# Redesigning a nanobody against a Flavobacteriaceae DUF4377 domain-containing protein

Target sequence: MKTIFFMFLSLTALMGKPTIQDSVVEATYNGYVDEMYEFTDADGSTYGFAEIEASAAQKYDLDSTDLVGKLFRVTYKMDTAVDEEDEEYDIYVIVDLKVLE

Starting nanobody, numbered sequentially along the chain: QVQLVESGGGSVQAGGSLRLSCAASGYTLKYYTIGWFRQAPGKEREGVAALDIRGGKTYYADSVKGRFTVSLDNAKNTVYLQMNSLKPEDTALYYCAALWRRNGRKLDPEEYDYWGQGTQVTVSA

This is the structural model for those sequences.
Amino acid sequence: MKTIFFMFLSLTALMGKPTIQDSVVEATYNGYVDEMYEFTDADGSTYGFAEIEASAAQKYDLDSTDLVGKLFRVTYKMDTAVDEEDEEYDIYVIVDLKVLE
Amino acid sequence: QVQLVESGGGSVQAGGSLRLSCAASGYTLKYYTIGWFRQAPGKEREGVAALDIRGGKTYYADSVKGRFTVSLDNAKNTVYLQMNSLKPEDTALYYCAALWRRNGRKLDPEEYDYWGQGTQVTVSA
């Protein structure tokens, strides 16, 4: 029992130092809504991104109304934000964008 | 890659006013938070005020609320710090700094990526 438990923990540790691993979703851009970049995937799930990294912002200006309704491959990560009371909360950050034809 | 240049520092008597300017070049400001920081001799650098350019939200240290106002001139790519009712304890080297728009602590100098060279403000009793 304990030996199996240690082997399981060793396998988790052998995954090594975590590489920053971004997530990817294909979703349609809805616009800048309620201080978030809002996207909806084919399943109807809505994604709200509080921030966008410089590299993605340089490729596409999501303030352009011409981009609303376009399908993107969105590369993103989770990060932590802090409110004015020093309370932490999770946000999602756009790391990369690619418009899909 | 933003470059920042402060100006407008100087000497005033207590109760006076100054306006500092933070001129930015090399990149558009709309994705940045611009923060004002100060450092008095023998003290750590502390946050004074910040402006989230895109959201328009302002942040102030308690010691300056009601006396200092941060604002933007978008055409000149310049952020201002209007300092009113100045006190001798406001004497410091004032810096502007830029943070790519992140949901971090806006008055924490460790959050900021780009820094100006500073402008001296001296307030006489």

All structures and binding effects here are computed predictions, not laboratory measurements.

## Round 1: R54Y

Q: The binder's R54, in CDR2, packs against target Y32, hydrogen-bonds to Y37 and forms a salt bridge with D63. After R54Y, does the binder bind more or less avidly?

A: Far less avidly, the prediction says. No reliable pose emerges, perhaps because tyrosine cannot pair with D63 by charge. The starting design remains the running best.

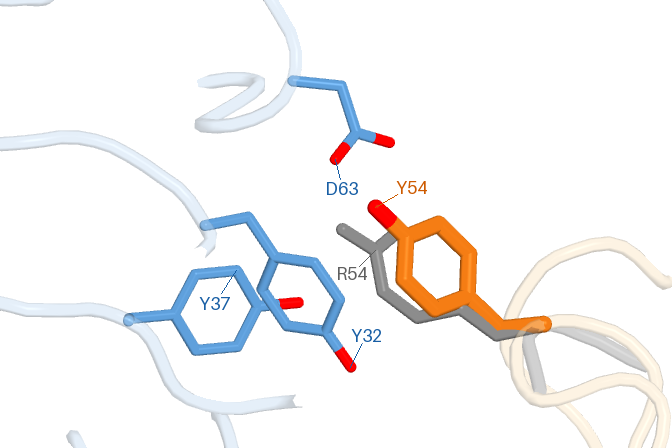
R54Y overlaid on the earlier pose near target Y32, Y37 and D63, with the old side chain gray, the new one orange and target residues blue. Only one of the repeated predictions is pictured each time, with dashes for its possible hydrogen bonds; the text goes by what most predictions agree on, which may be fewer bonds.

## Round 2: N103S/R105G

Q: In CDR3, N103 makes backbone hydrogen bonds with target E51 and V82 and touches A81. R105 lies against V82 and pairs with D86. What verdict would you give N103S/R105G?

A: Unfavourable; predicted binding drops sharply, and the pair is discarded. Without a trustworthy pose, neither replacement can be singled out, though glycine may make the loop too floppy.

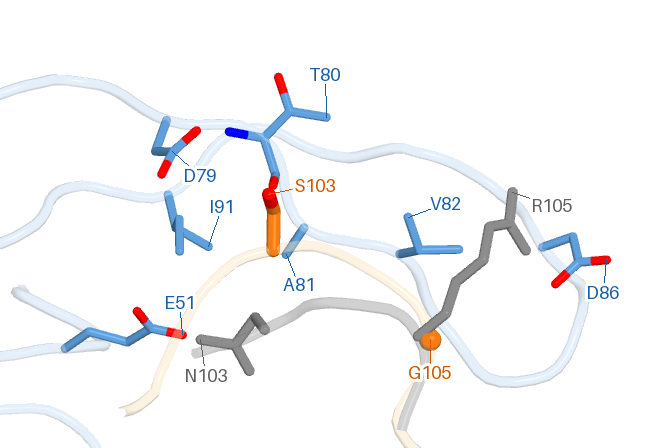
N103S/R105G overlaid on the earlier pose near target E51, V82 and D86.

## Round 3: T28L

Q: T28, in CDR1, has no lasting contact with the target. Could T28L cost the binder some grip?

A: No, the modelled grip tightens, making this the running best. Leucine settles against A57 and Q58 on a target helix. That nonpolar packing apparently outweighs two losses: binder Y31's contact with target I52, and N103's backbone bond to target V82.

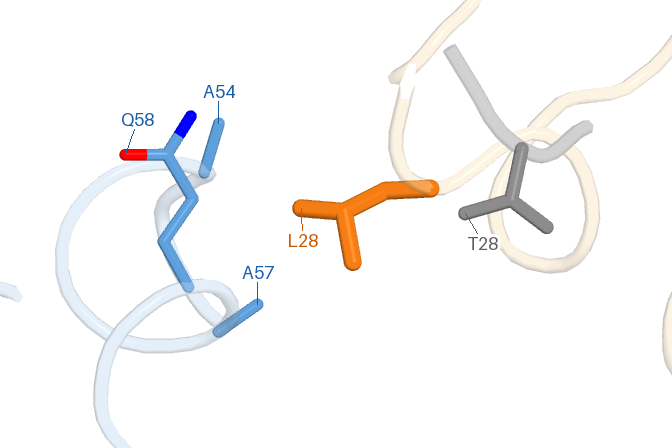
T28L beside target A54, A57 and Q58.

## Round 4: N103L

Q: N103 now hydrogen-bonds to target E51 through both backbone and side chain, and packs against E51 and A81. What does N103L do to binding?

A: It impairs predicted binding and is dropped. Leucine keeps the backbone bond and touches target A81 and I91, while binder Y31 regains target I52. These contacts probably cannot repay the lost side-chain hydrogen bond.

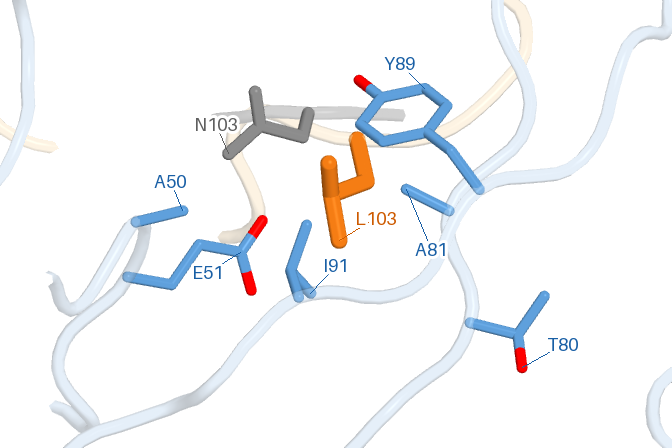
N103L among target E51, A81 and I91.

## Round 5: G104L

Q: G104, in CDR3, only grazes target V82. Is binding better after G104L, or not?

A: Much better, as computed, and this becomes the running best. Leucine merely brushes target T80, V82 and E84, but its neighbour N103 recovers the backbone bond to V82. Replacing a flexible glycine may steady the loop against this target strand.

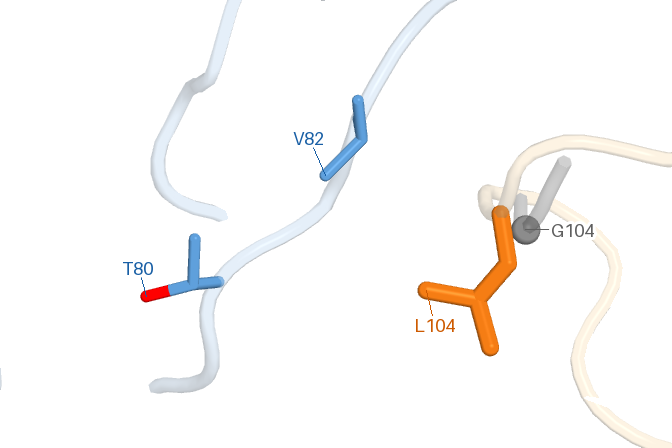
G104L beside target T80 and V82.

## Round 6: L104Y

Q: L104 lightly touches target T80, V82 and E84. Does the L104Y variant bind more tightly than the running best?

A: No; predicted binding is far weaker, so leucine stays. Tyrosine still skims T80 and V82, though not E84. So small a contact change doesn't explain the drop; the rigid ring may fit the loop poorly.

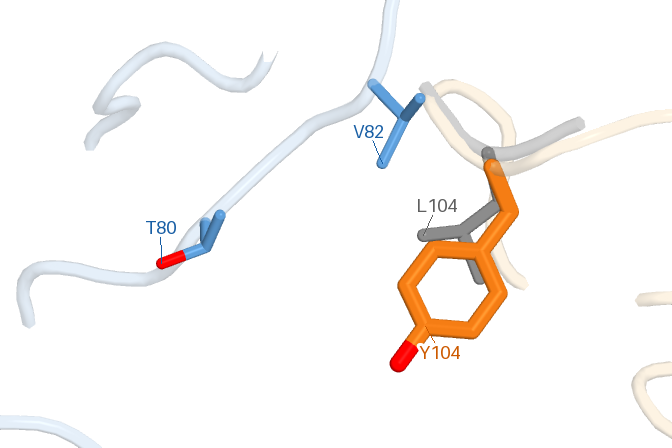
L104Y beside target T80 and V82.

## Round 7: R105N

Q: R105 rests on target V82 and forms a salt bridge with D86. After R105N, does the binder bind more or less avidly?

A: Apparently neither; modelled binding is about the same, and arginine stays. Asparagine gives up the V82 packing but hydrogen-bonds to D86, suggesting that a neutral polar partner can serve this aspartate.

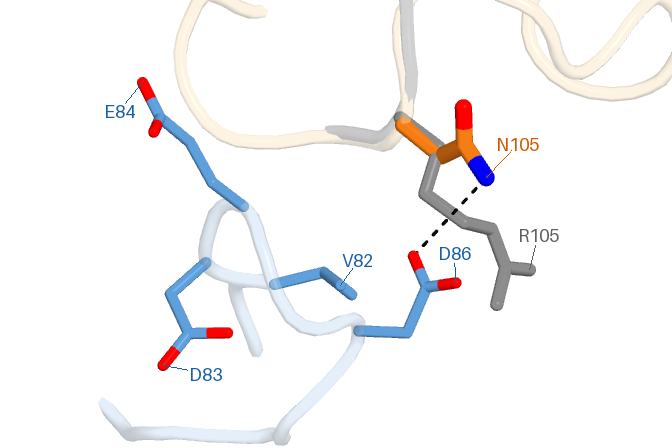
R105N near target V82 and D86.

## Round 8: R54N

Q: R54 still engages target Y32, Y37 and D63. What is your verdict on R54N?

A: Unfavourable; computed binding falls steeply, with no dependable pose. Asparagine is short and uncharged, so it probably cannot span both tyrosines and the aspartate. Arginine is kept.

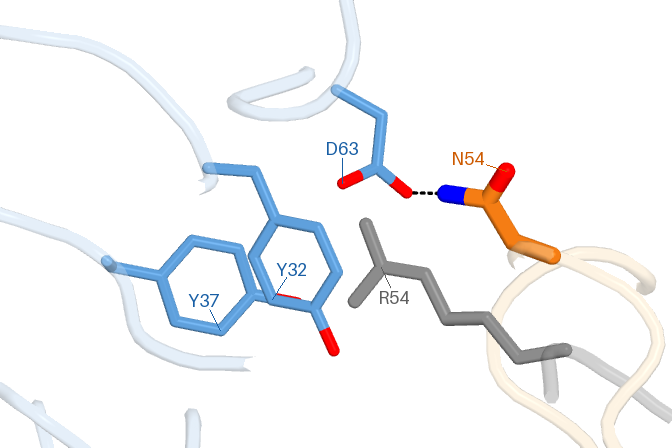
R54N near target Y32, Y37 and D63.

## Round 9: L28I/R54H

Q: L28 packs against target A57 and Q58, while R54 holds Y32, Y37 and D63. Could L28I/R54H cost some grip?

A: Yes, the predicted grip loosens, and neither is kept. Isoleucine makes no stable contact. Histidine packs against and hydrogen-bonds to Y32 and D63, but loses Y37 and the salt bridge. Either change could be responsible.

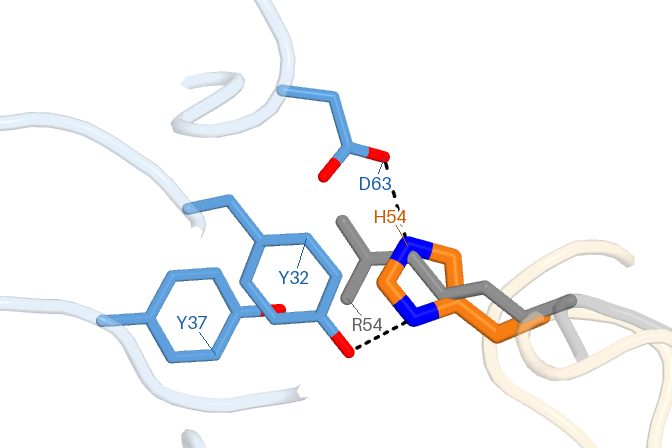
R54H with target Y32, Y37 and D63.

## Round 10: L28I/R101I

Q: L28 sits on the target helix. R101, in CDR3, packs against target E51, forms salt bridges with E51 and D79, and hydrogen-bonds to T80's backbone. How does L28I/R101I affect binding?

A: It severely impairs predicted binding and is set aside. No convincing pose forms. Isoleucine at 101 offers the two acids no charge, a plausible cause, although L28I may contribute.

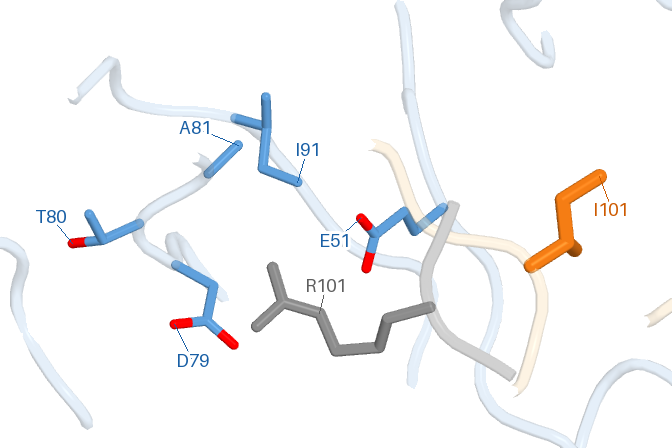
R101I overlaid on the earlier pose near target E51, D79 and T80.

## Round 11: L28F/R102L

Q: L28 contacts target A57 and Q58, and R102, in CDR3, hydrogen-bonds to target Y32. Is binding better after L28F/R102L?

A: No, it is computed to be much worse, so both are dropped. Phenylalanine keeps only Q58, while L102 loses Y32 and makes a backbone bond to target E51. Poorer helix packing, the missing polar side chain, or both may matter.

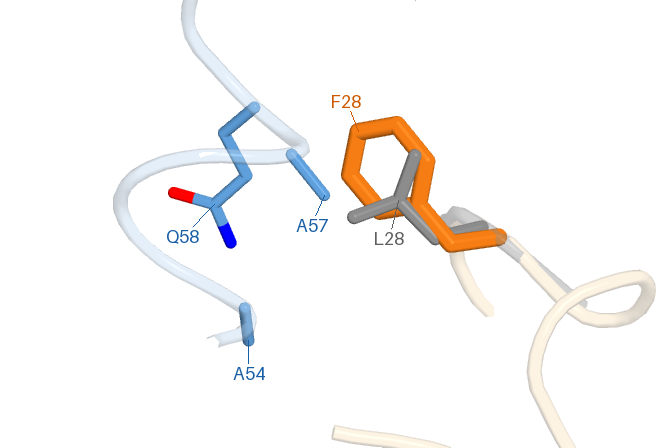
L28F beside target A54, A57 and Q58.

## Round 12: Y59A

Q: Y59, in CDR2, leans on target E84. Does the Y59A variant bind more tightly than the running best?

A: No; modelled binding is weaker, and tyrosine stays. Alanine loses the contact, presumably being too short. Meanwhile, the hydrogen bond to target Y32 passes from binder R102 to R54.

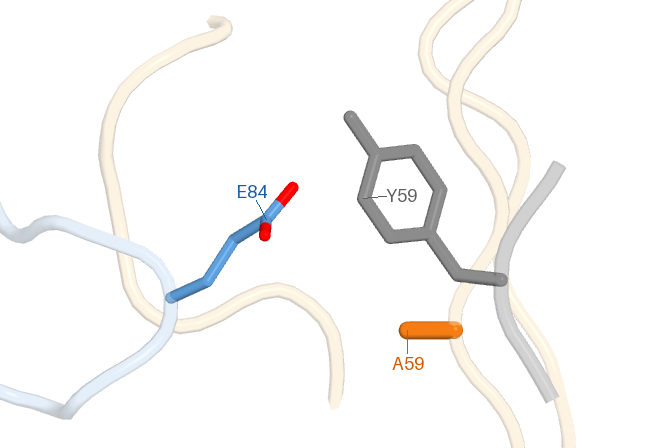
Y59A near target E84.

## Round 13: R101N

Q: R101 ties together target E51, D79 and the T80 backbone. After R101N, is binding more or less avid?

A: Far less avid in the prediction, so arginine remains. Asparagine hardly reaches E51, and binder R102 loses its bond to target Y32. This lone replacement suggests that the acidic patch needs a long, positive side chain.

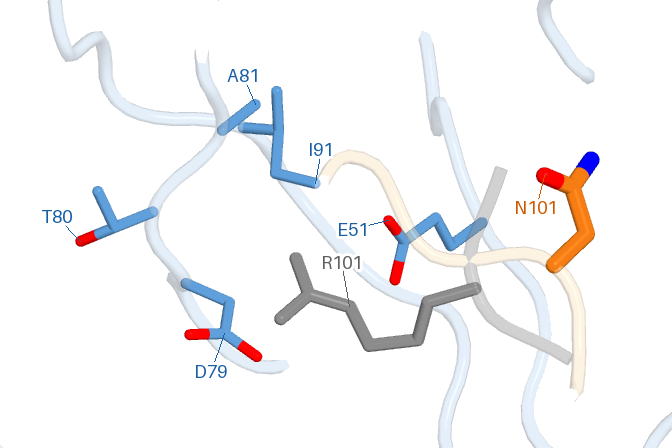
R101N near target E51, D79 and T80.

## Round 14: R105K/E111Y

Q: R105 touches target V82 and pairs with D86, while E111, also in CDR3, has no steady contact. What verdict would you give R105K/E111Y?

A: Favourable; predicted binding goes up, and both enter the running best. Lysine keeps the D86 salt bridge and packs against V82, E84 and D86. Tyrosine grazes V82, and binder L28 adds target A54. Broader packing or one less negative charge near an acidic surface could help, but the credit cannot be divided.

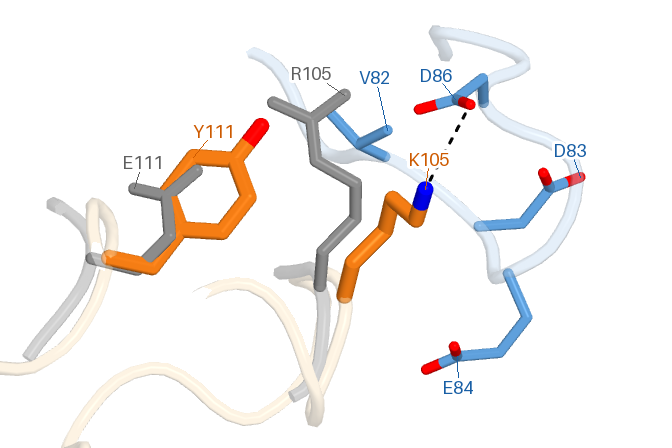
R105K/E111Y near target V82, E84 and D86.

## Round 15: R54Y/Y111K

Q: R54 packs against target Y32 and Y37, hydrogen-bonds to Y37 and pairs with D63. Y111 brushes target V82. Could R54Y/Y111K cost some grip?

A: Yes, the modelled grip loosens greatly, and the pair is rejected. Y54 touches Y32 and D63 without the salt bridge or hydrogen bond. K111 makes no lasting contact, though binder Y31 regains target I52. Given round 1, R54Y is the likelier cause.

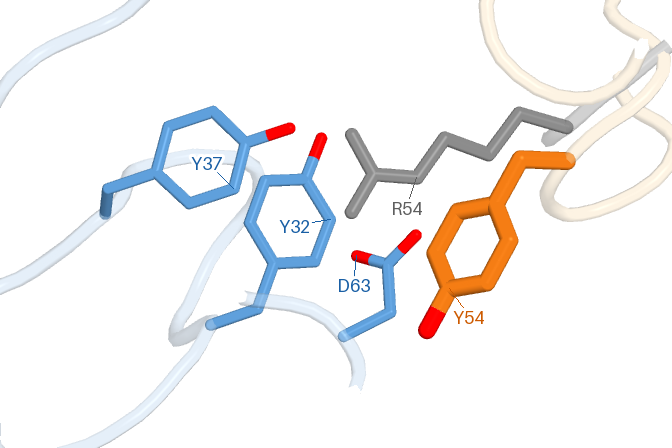
R54Y with target Y32, Y37 and D63.

## Round 16: Y59Q

Q: Y59 packs against target E84. What does Y59Q do to binding?

A: It impairs computed binding, so tyrosine stays. Glutamine hydrogen-bonds to E84, and binder Y31 and K57 gain contacts with target I52 and E35, respectively. However, binder K106 loses its backbone bond to E84. Together with Y59A, this suggests that E84 is best held by the ring's broad face.

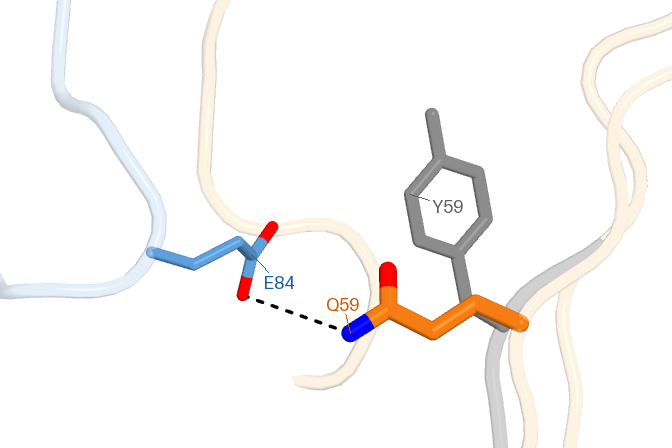
Y59Q beside target E84.

## Round 17: L28P/N103S

Q: L28 covers target A54, A57 and Q58. N103 packs against and hydrogen-bonds to target E51, and pairs with V82's backbone. Is binding better after L28P/N103S, or not?

A: It's predicted to be worse, and neither is carried forward. Serine preserves asparagine's contacts and adds target A81, but proline loses the helix. Binder K105 trades V82 packing for a backbone bond, and K106 packs against target E84. Proline looks the likelier cause, though it isn't tested alone.

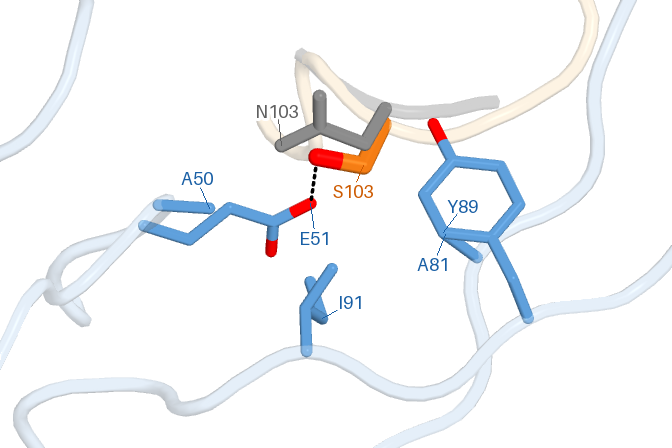
N103S near target E51 and A81.

## Round 18: Y31W

Q: Y31, in CDR1, rests on target A57. Does the Y31W variant bind more tightly than the running best?

A: No; predicted binding is weaker, and tyrosine is retained. Tryptophan still touches A57, but binder L28 loses target A54 and binder R54 stops packing against target Y37. The larger ring may nudge its neighbours out of place.

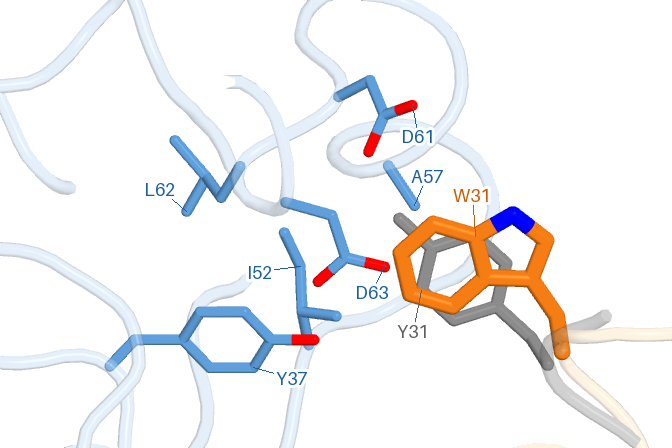
Y31W near target Y37, I52 and A57.

## The final design

The best design overall carries T28L/G104L/R105K/E111Y. It has a confidently modelled interface and is predicted to bind far better than the starting nanobody.

Final sequence: QVQLVESGGGSVQAGGSLRLSCAASGYLLKYYTIGWFRQAPGKEREGVAALDIRGGKTYYADSVKGRFTVSLDNAKNTVYLQMNSLKPEDTALYYCAALWRRNLKKLDPEYYDYWGQGTQVTVSA

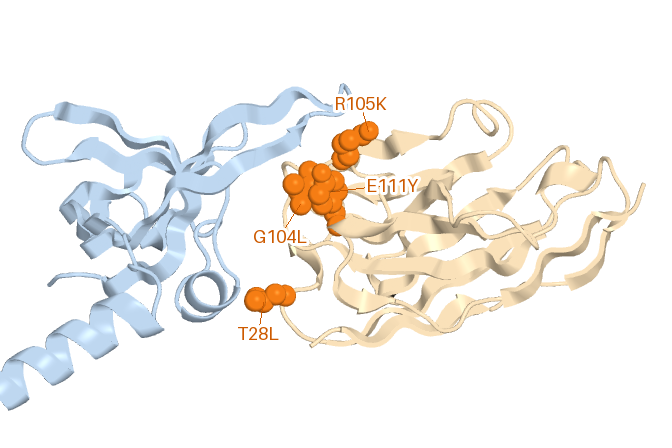
The final complex, with the target pale blue, the binder pale orange and side chains that differ from the start as orange spheres.

## What this target wants

The predictions favor long, positive side chains facing the target's acids: binder R54 at target D63, Y32 and Y37, and binder R101 at target E51 and D79. Every variant replacing either arginine fares worse. Position 105 seems more tolerant, with arginine, lysine or asparagine all engaging target D86. Binder K30, never varied, pairs with target D61 and D63.

On the target helix bearing A54, A57 and Q58, the models favor leucine at binder position 28, alongside Y31 and the untested W100. Isoleucine, phenylalanine and proline at 28 make fewer contacts or none, though each comes with a second replacement.

Elsewhere, they favor a polar side chain at 103 for target E51, leucine at 104 beside target V82, and tyrosine at 59 against target E84. Y111 is supported only together with K105, and R102's bond to target Y32 may be worth keeping. The predictions argue against removing the key arginines, trimming Y59, putting leucine at 103, or adding bulk with Y104 or W31.